# Peptidyl-prolyl cis-trans isomerase: swaps in an antibody Fv

The starting design was an antibody Fv, a paired VH and VL, set against a peptidyl-prolyl cis-trans isomerase, an enzyme that helps proline-containing chains change shape. No laboratory measurements stand behind this page: the structures and the binding effects are all computational predictions.

Target: MSVQLPTATGSFGDKPEISFPTPNAPEGLQVEVLEQGTGDTVEVGQTIVVNYLGQSWGGGVFDNSWDRGQTISFPIGVGMVIGGWDEGLPGKQIGSRVLLSIPPELGYGPRGVPQAGIGPNATLVFVVDIVGVE

Starting design: VH: QVQLQQSGGGLVQPGGSMKIFCAASGFKFFFIFSDWVRQSPEKGLEWVAEIVLIIFRLETYYAESVKGRFTITRDDSKSRMSLQMNSLRAEDTGIYYCSGDHMFHDYWGQGTTVTVSS VL: DIQLTQTPLSLPVSLGDQASISCRSSQSLDDDDGDNNLHWYLQKPGQSPKLLIYKASERESGVPDRFSGSGSGTDFTLKISSVEAEDLGVYFCSQSSEYMTFGGGTKLEIK

Predicted starting complex, target first:
Amino acid sequence: MSVQLPTATGSFGDKPEISFPTPNAPEGLQVEVLEQGTGDTVEVGQTIVVNYLGQSWGGGVFDNSWDRGQTISFPIGVGMVIGGWDEGLPGKQIGSRVLLSIPPELGYGPRGVPQAGIGPNATLVFVVDIVGVE
Amino acid sequence: QVQLQQSGGGLVQPGGSMKIFCAASGFKFFFIFSDWVRQSPEKGLEWVAEIVLIIFRLETYYAESVKGRFTITRDDSKSRMSLQMNSLRAEDTGIYYCSGDHMFHDYWGQGTTVTVSS
Amino acid sequence: DIQLTQTPLSLPVSLGDQASISCRSSQSLDDDDGDNNLHWYLQKPGQSPKLLIYKASERESGVPDRFSGSGSGTDFTLKISSVEAEDLGVYFCSQSSEYMTFGGGTKLEIK
Repeated sequence: MSVQLPTATGSFGDKPEISFPTPNAPEGLQVEVLEQGTGDTVEVGQTIVVNYLGQSWGGGVFDNSWDRGQTISFPIGVGMVIGGWDEGLPGKQIGSRVLLSIPPELGYGPRGVPQAGIGPNATLVFVVDIVGVE
Repeated sequence: QVQLQQSGGGLVQPGGSMKIFCAASGFKFFFIFSDWVRQSPEKGLEWVAEIVLIIFRLETYYAESVKGRFTITRDDSKSRMSLQMNSLRAEDTGIYYCSGDHMFHDYWGQGTTVTVSS
Repeated sequence: DIQLTQTPLSLPVSLGDQASISCRSSQSLDDDDGDNNLHWYLQKPGQSPKLLIYKASERESGVPDRFSGSGSGTDFTLKISSVEAEDLGVYFCSQSSEYMTFGGGTKLEIK
């Protein structure tokens, strides 16, 4: 039995809309390459440039780069982002659109960040476009 | 192994200012949550301020009792967090702890005493 | 604000006694996934607080099995099956459904 993961509209570069197949999130980190890029492989320690959209499983969008009109950049794999990004993004090729289903232990745990719209023990879903490396 | 080491503190007059520090050793500061919690005989443990890593950026939150007077900052290049405390009041007196959370493990500093008295 | 009320405020015991500490929340601490956002800390004399129990019943790594947590909704209990000298100190419950708040504490001390 395969795990049912969300779907996302659009292609690499487009702001996606996420549709959830069930009310219950899968266990553990789930990583799906929605669109395979052809660039270099992302390595731990590189500063990558991304567009992203994030929302709680079955919930609303709590953050995205498209509405701000600007990509973000950060070193990957070195503890500067939540664990689900650090585990899910290394090894992907630049130009890929990646879907991440991030369990609470690789996100914000039992605390959540209610002030930012992230509830306790939330499974987080991200669509991440890897635009480049700086 | 990660350890939190605190510094600063001491006696200050009402209306004065003070900055206290918390340094991590063993790793860079990569906690998802970084907090200041204070303790007094009258109020027990009281959350003061928090820096949270929201995906890639740091967001700050404050208890209502300190909002506008205290500023929490974190400098990952120095593996250090600080709390700037302005317009101090007697009710701010207490032991201030820094804490961090990493993968269900709490880390706490040893505590720094701040005394606000005439 | 979610208020946490601990009872008793002081709990004198002899070594080897069972101890029981209560924490009551002004609001339910159950989340949408059925977990309870209630945690227990121990502060030993002269030390900073340390996490003992998270999510009402889960022991933190290195915590002896004489400590157990239970409860749901608004009523939570920490039990120590046989008190040892190293267990003395002040116990705090804490919640994480909103901004962190703490109970007033329960001092476990020798008679």

Binder residues carry the prefix H: (heavy) or L: (light); names without a prefix belong to the target. Numbering runs sequentially along each chain.

In the starting pose, the heavy chain did most of the work. H:Asp35 and H:Glu50 formed salt bridges with Arg111, and H:Phe33 lay against Tyr108, Arg111, Gly112 and Val113. In CDR-H2, H:Ile55 sat among Tyr52, Asp63, Trp85 and Phe126, while its backbone hydrogen-bonded to Tyr108. H:Phe56 rested on Tyr52 and Ile72, and H:Arg57 paired with Asp63. H:Phe104, in CDR-H3, covered Glu105, Gly109 and Pro110. The light chain reached Asn121 through L:Asp31 and L:Asp35, Pro120 through L:Asn37, Arg111 through L:Ser96 and Gln115 through L:Tyr99.

This design was the first template. Each mutant below was compared with the template of the moment, and replaced it only if it came out ahead.

## 1. H:Phe33Gln/H:Phe104Tyr

This double mutant drew level with the template in the prediction, so the template stayed. In CDR-H1, H:Phe33 had covered Tyr108, Arg111, Gly112 and Val113; H:Gln33 kept only weak contact with them. In CDR-H3, H:Tyr104 held the old contacts with Glu105, Gly109 and Pro110 and added a hydrogen bond to Asn121. The polar gain at 104 may have offset the lost aromatic contact at 33.

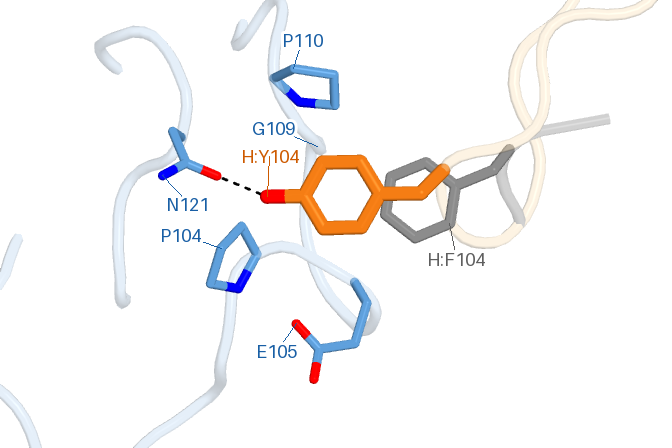
H:Phe104Tyr beside Pro104, Glu105, Gly109, Pro110 and Asn121, with the old side chain gray, the new one orange and the target's residues blue. These views use one predicted model apiece and draw its polar contacts as dashes; the description keeps to bonds found in a majority of the models.

## 2. H:Phe33Gly/H:Asp35Ser

The mutant underperformed the template in silico and was dropped. Both swaps were in CDR-H1. H:Gly33 had no side chain to replace the phenylalanine's contacts, and H:Ser35 was left with a faint touch on Arg111 where H:Asp35 had made a salt bridge. Losing a large aromatic and a negative charge together probably weakened the predicted hold around Arg111, though the pair cannot show which loss mattered more.

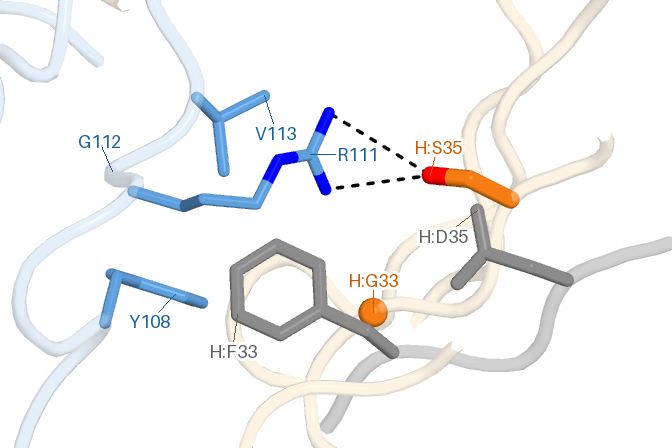
H:Phe33Gly and H:Asp35Ser beside Tyr108, Arg111, Gly112 and Val113.

## 3. H:Asp35Asn/H:Phe56Gln

In the prediction, this mutant was neither ahead nor behind, and the template was kept. H:Asn35, uncharged, lost the salt bridge with Arg111 and made no lasting contact of its own. In CDR-H2, H:Gln56 gave up Tyr52 but kept Ile72, added Phe74 and hydrogen-bonded to the backbone of Met80. The new polar contact at 56 may have made up for the charge lost at 35.

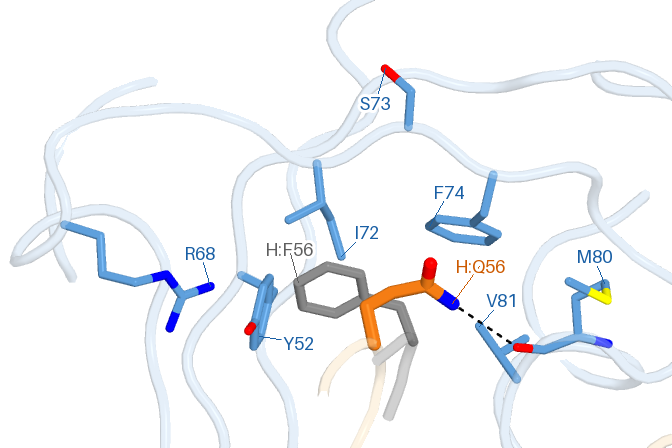
H:Phe56Gln beside Tyr52, Arg68, Ile72, Ser73, Phe74, Met80 and Val81.

## 4. L:Ser96Arg/L:Tyr99Phe

This CDR-L3 mutant ranked about even with the template in silico, which therefore stayed in place. L:Ser96 had rested on Arg111; L:Arg96 put a second positive charge near it. L:Phe99 touched Gln115 more lightly than L:Tyr99 had. Elsewhere, H:Asp35 lost its salt bridge with Arg111, while H:Asp76 gained contact with Met80. Like charges repel, so a deficit might have been expected; the contacts do not explain the tie.

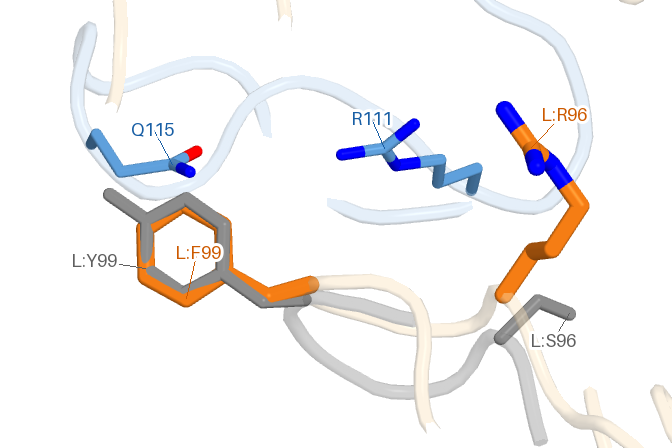
L:Ser96Arg and L:Tyr99Phe beside Arg111 and Gln115, with the old binder laid onto the new pose.

## 5. H:Phe56Thr

The single swap outperformed the template in silico and became the new template. H:Phe56 had lain on Tyr52 and Ile72; H:Thr56 met Phe74 instead. H:Leu53 also lost its contact with Val81, and H:Ile55 its contact with Asp63. The list of contacts became shorter, so it does not account for the gain. One possibility is that a small, partly polar side chain fits this spot more easily than a bulky ring.

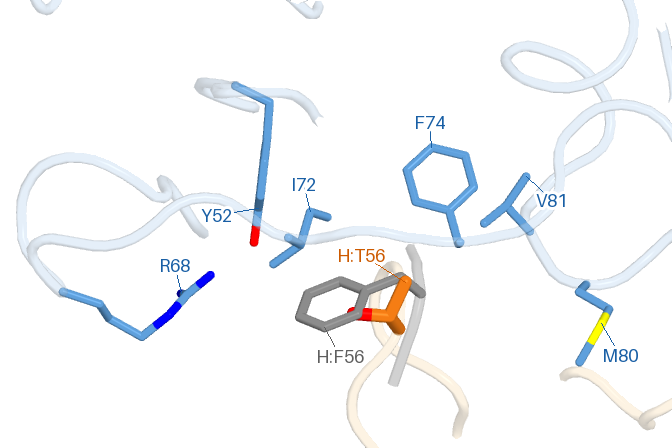
H:Phe56Thr beside Tyr52, Arg68, Ile72, Phe74, Met80 and Val81.

## 6. H:His102Arg/H:Phe104Leu

This CDR-H3 mutant came out ahead in the prediction, and both swaps were carried forward. H:His102 had made only slight contact with Gly79. H:Arg102 lay against Gly79, hydrogen-bonded to the backbone of Val81 and formed a salt bridge with Asp86. H:Leu104 kept Glu105 and Pro110 but gave up the wider reach of the phenylalanine. The new pairing of opposite charges at Asp86 is the likelier source of the gain, although the swaps were not separated.

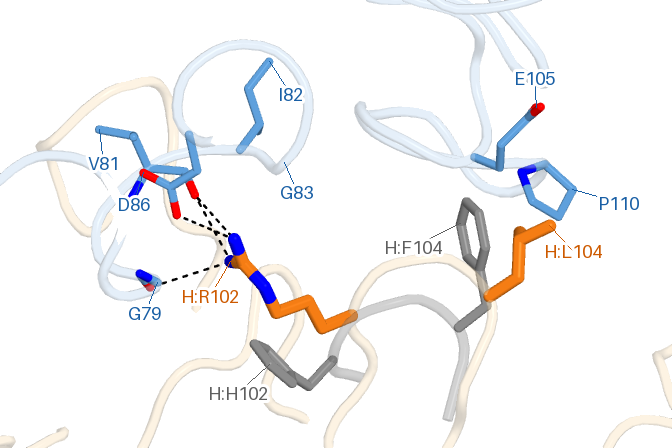
H:Phe104Leu and H:His102Arg beside Gly79, Val81, Ile82, Gly83, Asp86, Glu105 and Pro110.

## 7. L:Glu98Tyr

On its own, this CDR-L3 swap matched the template in the prediction, and the template did not change. L:Glu98 had been only loosely in touch with Pro114; L:Tyr98 was just as loose there and brushed Gln115. Elsewhere, H:Arg57 gained a hydrogen bond to Tyr52 and H:Leu104 lost Glu105. The position seems to lie at the edge of the interface, where even a large change of side chain has little to act on.

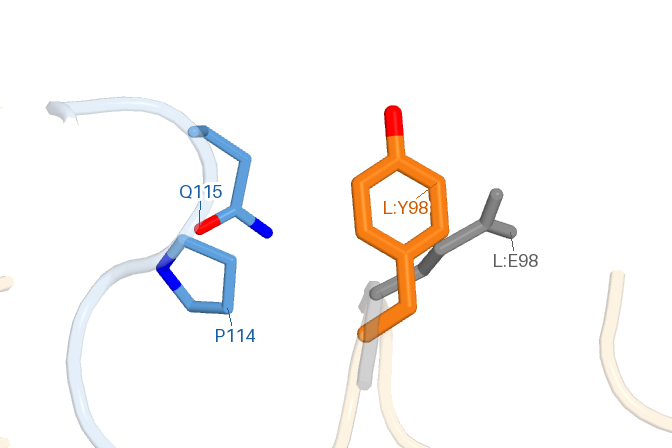
L:Glu98Tyr beside Pro114 and Gln115.

## 8. H:Phe33Glu/H:Asp35Tyr

The mutant came out behind in the prediction, and the template was retained. H:Glu33 kept only weak contact where H:Phe33 had covered Tyr108, Arg111, Gly112 and Val113. H:Tyr35 lay against Arg111 and hydrogen-bonded to it, but could not form the salt bridge of H:Asp35, and the neighboring H:Glu50 lost its salt bridge too. Losing both charge pairs at Arg111 probably cost more than the tyrosine returned.

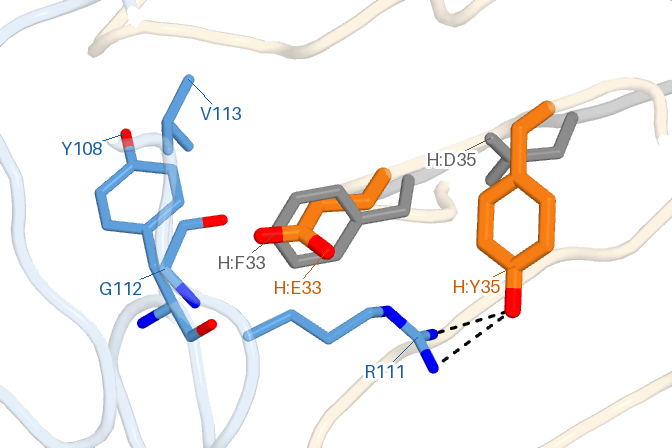
H:Phe33Glu and H:Asp35Tyr beside Tyr108, Arg111, Gly112 and Val113.

## 9. H:Asp35Glu/H:Arg102Leu

This pair underperformed the template in silico, so neither swap was kept. H:Glu35 preserved the salt bridge with Arg111. H:Leu102, however, made no lasting contact, and the links of H:Arg102 to Gly79, Val81 and Asp86 all disappeared. Contacts from H:Val52, H:Tyr61 and H:Leu104 thinned as well. Losing the positive charge opposite Asp86 is the most plausible reason, though the longer acid at 35 may have contributed.

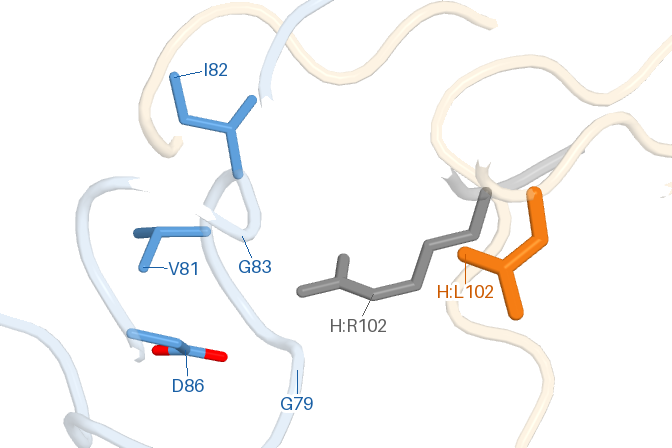
H:Arg102Leu beside Gly79, Val81, Ile82, Gly83 and Asp86.

## 10. H:Leu104Arg/L:Glu98Met/L:Met100Asp

The triple mutant fell behind the template in the prediction and was not carried forward. H:Leu104 had rested on Glu105 and Pro110; H:Arg104 held on to neither. L:Met98 stayed at the margin, near Arg111 and Pro114. L:Asp100 gained a salt bridge with Arg111, yet the mutant still trailed. Replacing a greasy side chain with a charged one beside Pro110 may have been the cost, but three swaps together leave that open.

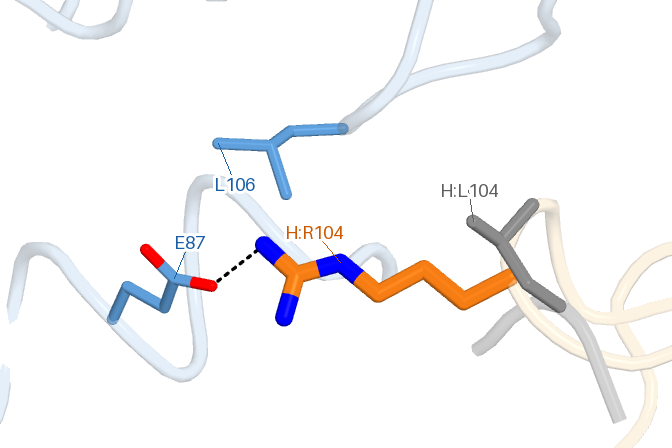
H:Leu104Arg beside Glu87 and Leu106, with the old binder laid onto the new pose.

## 11. L:Asp35Gly/L:Asn37His/L:Tyr99Ala

In silico, this light-chain mutant performed on a par with the template, which remained in use. L:Gly35 lost a slight contact with Asn121, and L:Ala99 a slight one with Gln115. L:His37 kept Pro120, added Asn121 and hydrogen-bonded to the backbone of Pro110. The gains at 37 may have balanced two small losses.

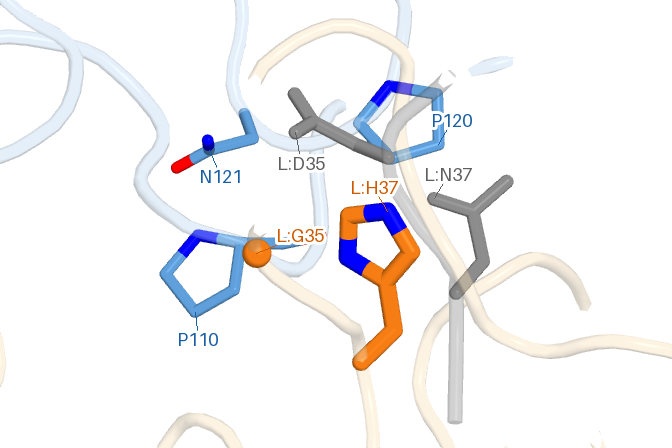
L:Asn37His and L:Asp35Gly beside Pro110, Pro120 and Asn121.

## 12. H:Ile55Phe/L:Ser97Met

This mutant underperformed the template by a wide margin in silico and was rejected. H:Phe55 kept Tyr52, Trp85, Phe126 and the backbone hydrogen bond to Tyr108, and also met Phe62 and Asp63. L:Met97 gained Pro120, while H:Val52 lost Tyr108. More contacts accompanied a much poorer prediction, so the contacts do not explain it. A larger ring may simply have been a strained fit at 55, but L:Ser97Met could share the blame.

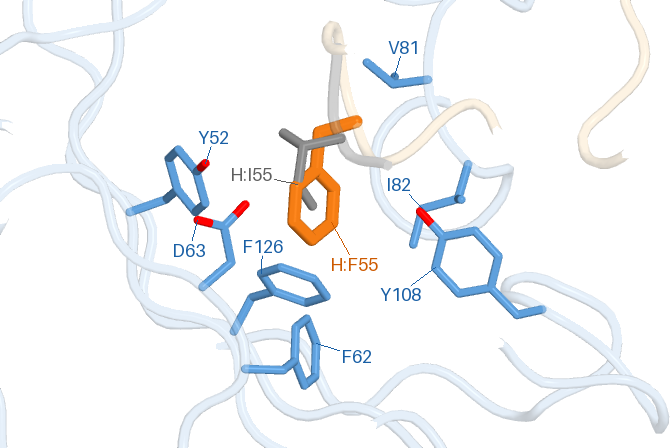
H:Ile55Phe beside Tyr52, Phe62, Asp63, Val81, Ile82, Tyr108 and Phe126.

## 13. L:Asp33Asn/L:Ser96Trp

The mutant came out ahead in the prediction and became the template. In CDR-L1, L:Asp33 had made no lasting contact; L:Asn33 hydrogen-bonded to the backbone of Pro120 and Asn121. In CDR-L3, L:Trp96 spread over Pro110 and Arg111, replacing the smaller contact of L:Ser96 and its hydrogen bond to the backbone of Pro110. Broad aromatic contact with proline probably helped, as may the new hydrogen bonds; two swaps made together cannot divide the credit.

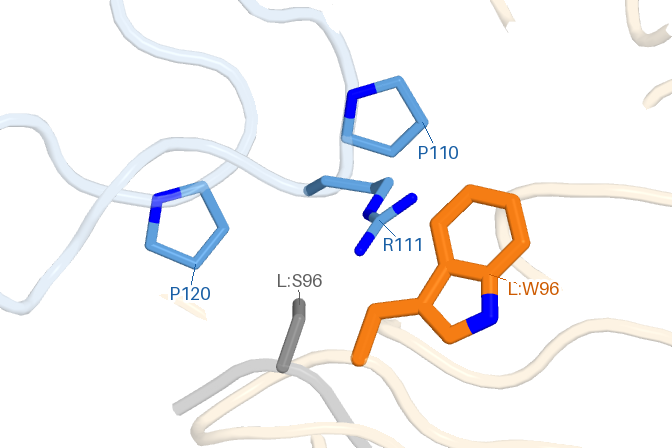
L:Ser96Trp beside Pro110, Arg111 and Pro120.

## 14. H:Leu104Trp/L:Trp96Val

This pair fell short of the template in silico, and the template was unchanged. H:Trp104 covered more of the target than H:Leu104, reaching Glu105 and Gly109 as well as Pro110. L:Val96 kept only light contact with Arg111 and Pro114, where L:Trp96 had lain firmly on Pro110 and Arg111. The extra bulk at 104 apparently did not make up for the aromatic surface lost at 96.

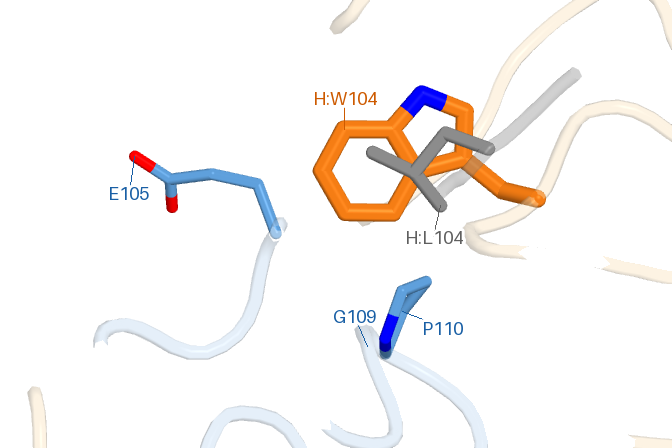
H:Leu104Trp beside Glu105, Gly109 and Pro110.

## 15. H:Phe29Gly/H:Phe30Ala/L:Asp35Asn

The triple mutant outperformed the template in silico, and all three swaps were carried forward. In CDR-H1, H:Gly29 lightly touched Val78, Gly79 and Met80, and H:Ala30 formed a backbone-to-backbone hydrogen bond with Gly79. L:Asn35 kept its predecessor's contact with Asn121, while L:Asn33 and L:Tyr99 gained contacts with Asn121 and Gln115. Smaller side chains at 29 and 30 may have made room for the backbone contact, but the share of each swap is unknown.

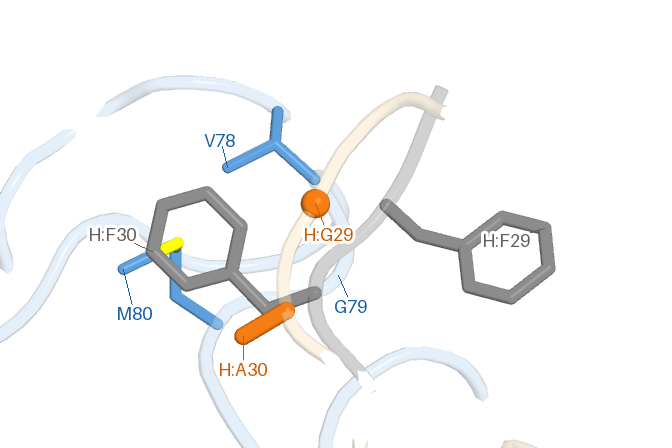
H:Phe30Ala and H:Phe29Gly beside Val78, Gly79 and Met80.

## 16. H:Ile55Leu/H:Met103Ser/L:Asn33Thr

This mutant came out behind in the prediction, leaving the template as it was. H:Leu55 reproduced the contacts of H:Ile55, including the backbone hydrogen bond to Tyr108. H:Ser103 touched the target only lightly, as H:Met103 had. L:Thr33 stayed against Asn121 but lost the hydrogen bonds to the backbone of Pro120 and Asn121. That loss is a plausible cause, although H:Ile32 and H:Phe33 also lost contacts.

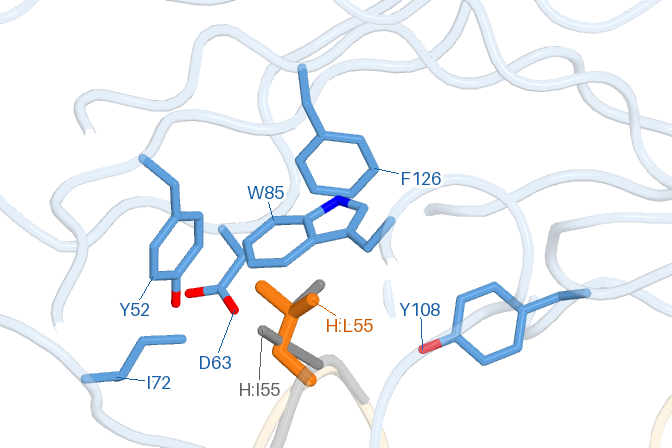
H:Ile55Leu beside Tyr52, Asp63, Ile72, Trp85, Tyr108 and Phe126.

## The final design

The best design was the mutant from section 15, which came out far ahead of the starting design in the prediction. It combined the swaps from sections 5, 6, 13 and 15.

Final design: VH: QVQLQQSGGGLVQPGGSMKIFCAASGFKGAFIFSDWVRQSPEKGLEWVAEIVLIITRLETYYAESVKGRFTITRDDSKSRMSLQMNSLRAEDTGIYYCSGDRMLHDYWGQGTTVTVSS VL: DIQLTQTPLSLPVSLGDQASISCRSSQSLDDDNGNNNLHWYLQKPGQSPKLLIYKASERESGVPDRFSGSGSGTDFTLKISSVEAEDLGVYFCSQWSEYMTFGGGTKLEIK

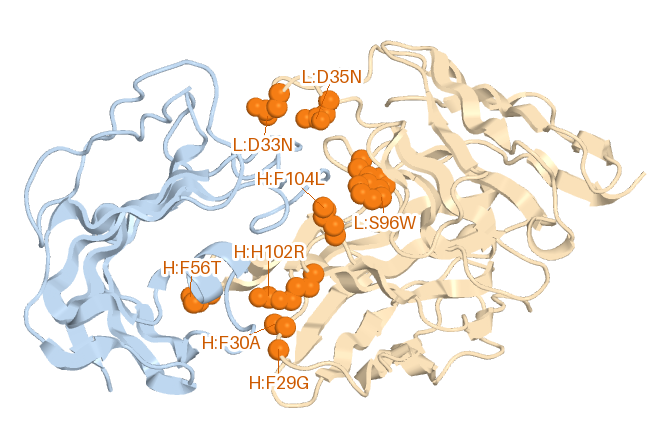
The whole final complex, with the target pale blue, the binder pale orange and the side chains that differ from the start shown as orange spheres.

## What this target wants from a binder

The predictions favor negative charge facing Arg111, supplied here by H:Asp35 and H:Glu50. H:35 was only ever changed alongside another residue, and H:Asp35Asn broke even beside H:Phe56Gln, so its value is likely rather than proven; H:Glu50 was never varied. An aromatic at H:33 is also favored: glycine and glutamate trailed there and glutamine tied, always in pairs.

Near Asp86, the predictions favor a positive side chain at H:102. Arginine arrived with a gain, and its replacement by leucine came with a loss, each time beside another swap.

Around Pro110, they favor a broad aromatic at L:96 and a modest hydrophobic at H:104. Arginine and tryptophan at H:104 both belonged to trailing mutants, so charge or extra bulk there is a risk. At H:55, isoleucine is the safest choice: phenylalanine and leucine both came with losses despite keeping its contacts.

Small side chains suit H:56, where threonine gave the one gain from a single swap, and probably H:29 and H:30 beside Gly79. At L:33, asparagine is favored for its hydrogen bonds to the backbone of Pro120 and Asn121. L:98 and L:99 look tolerant, so they offer less to work with.

The main thing to avoid is judging a swap by its number of contacts. H:Phe56Thr made fewer and came out ahead, while the mutant with H:Ile55Phe made more and fell far behind.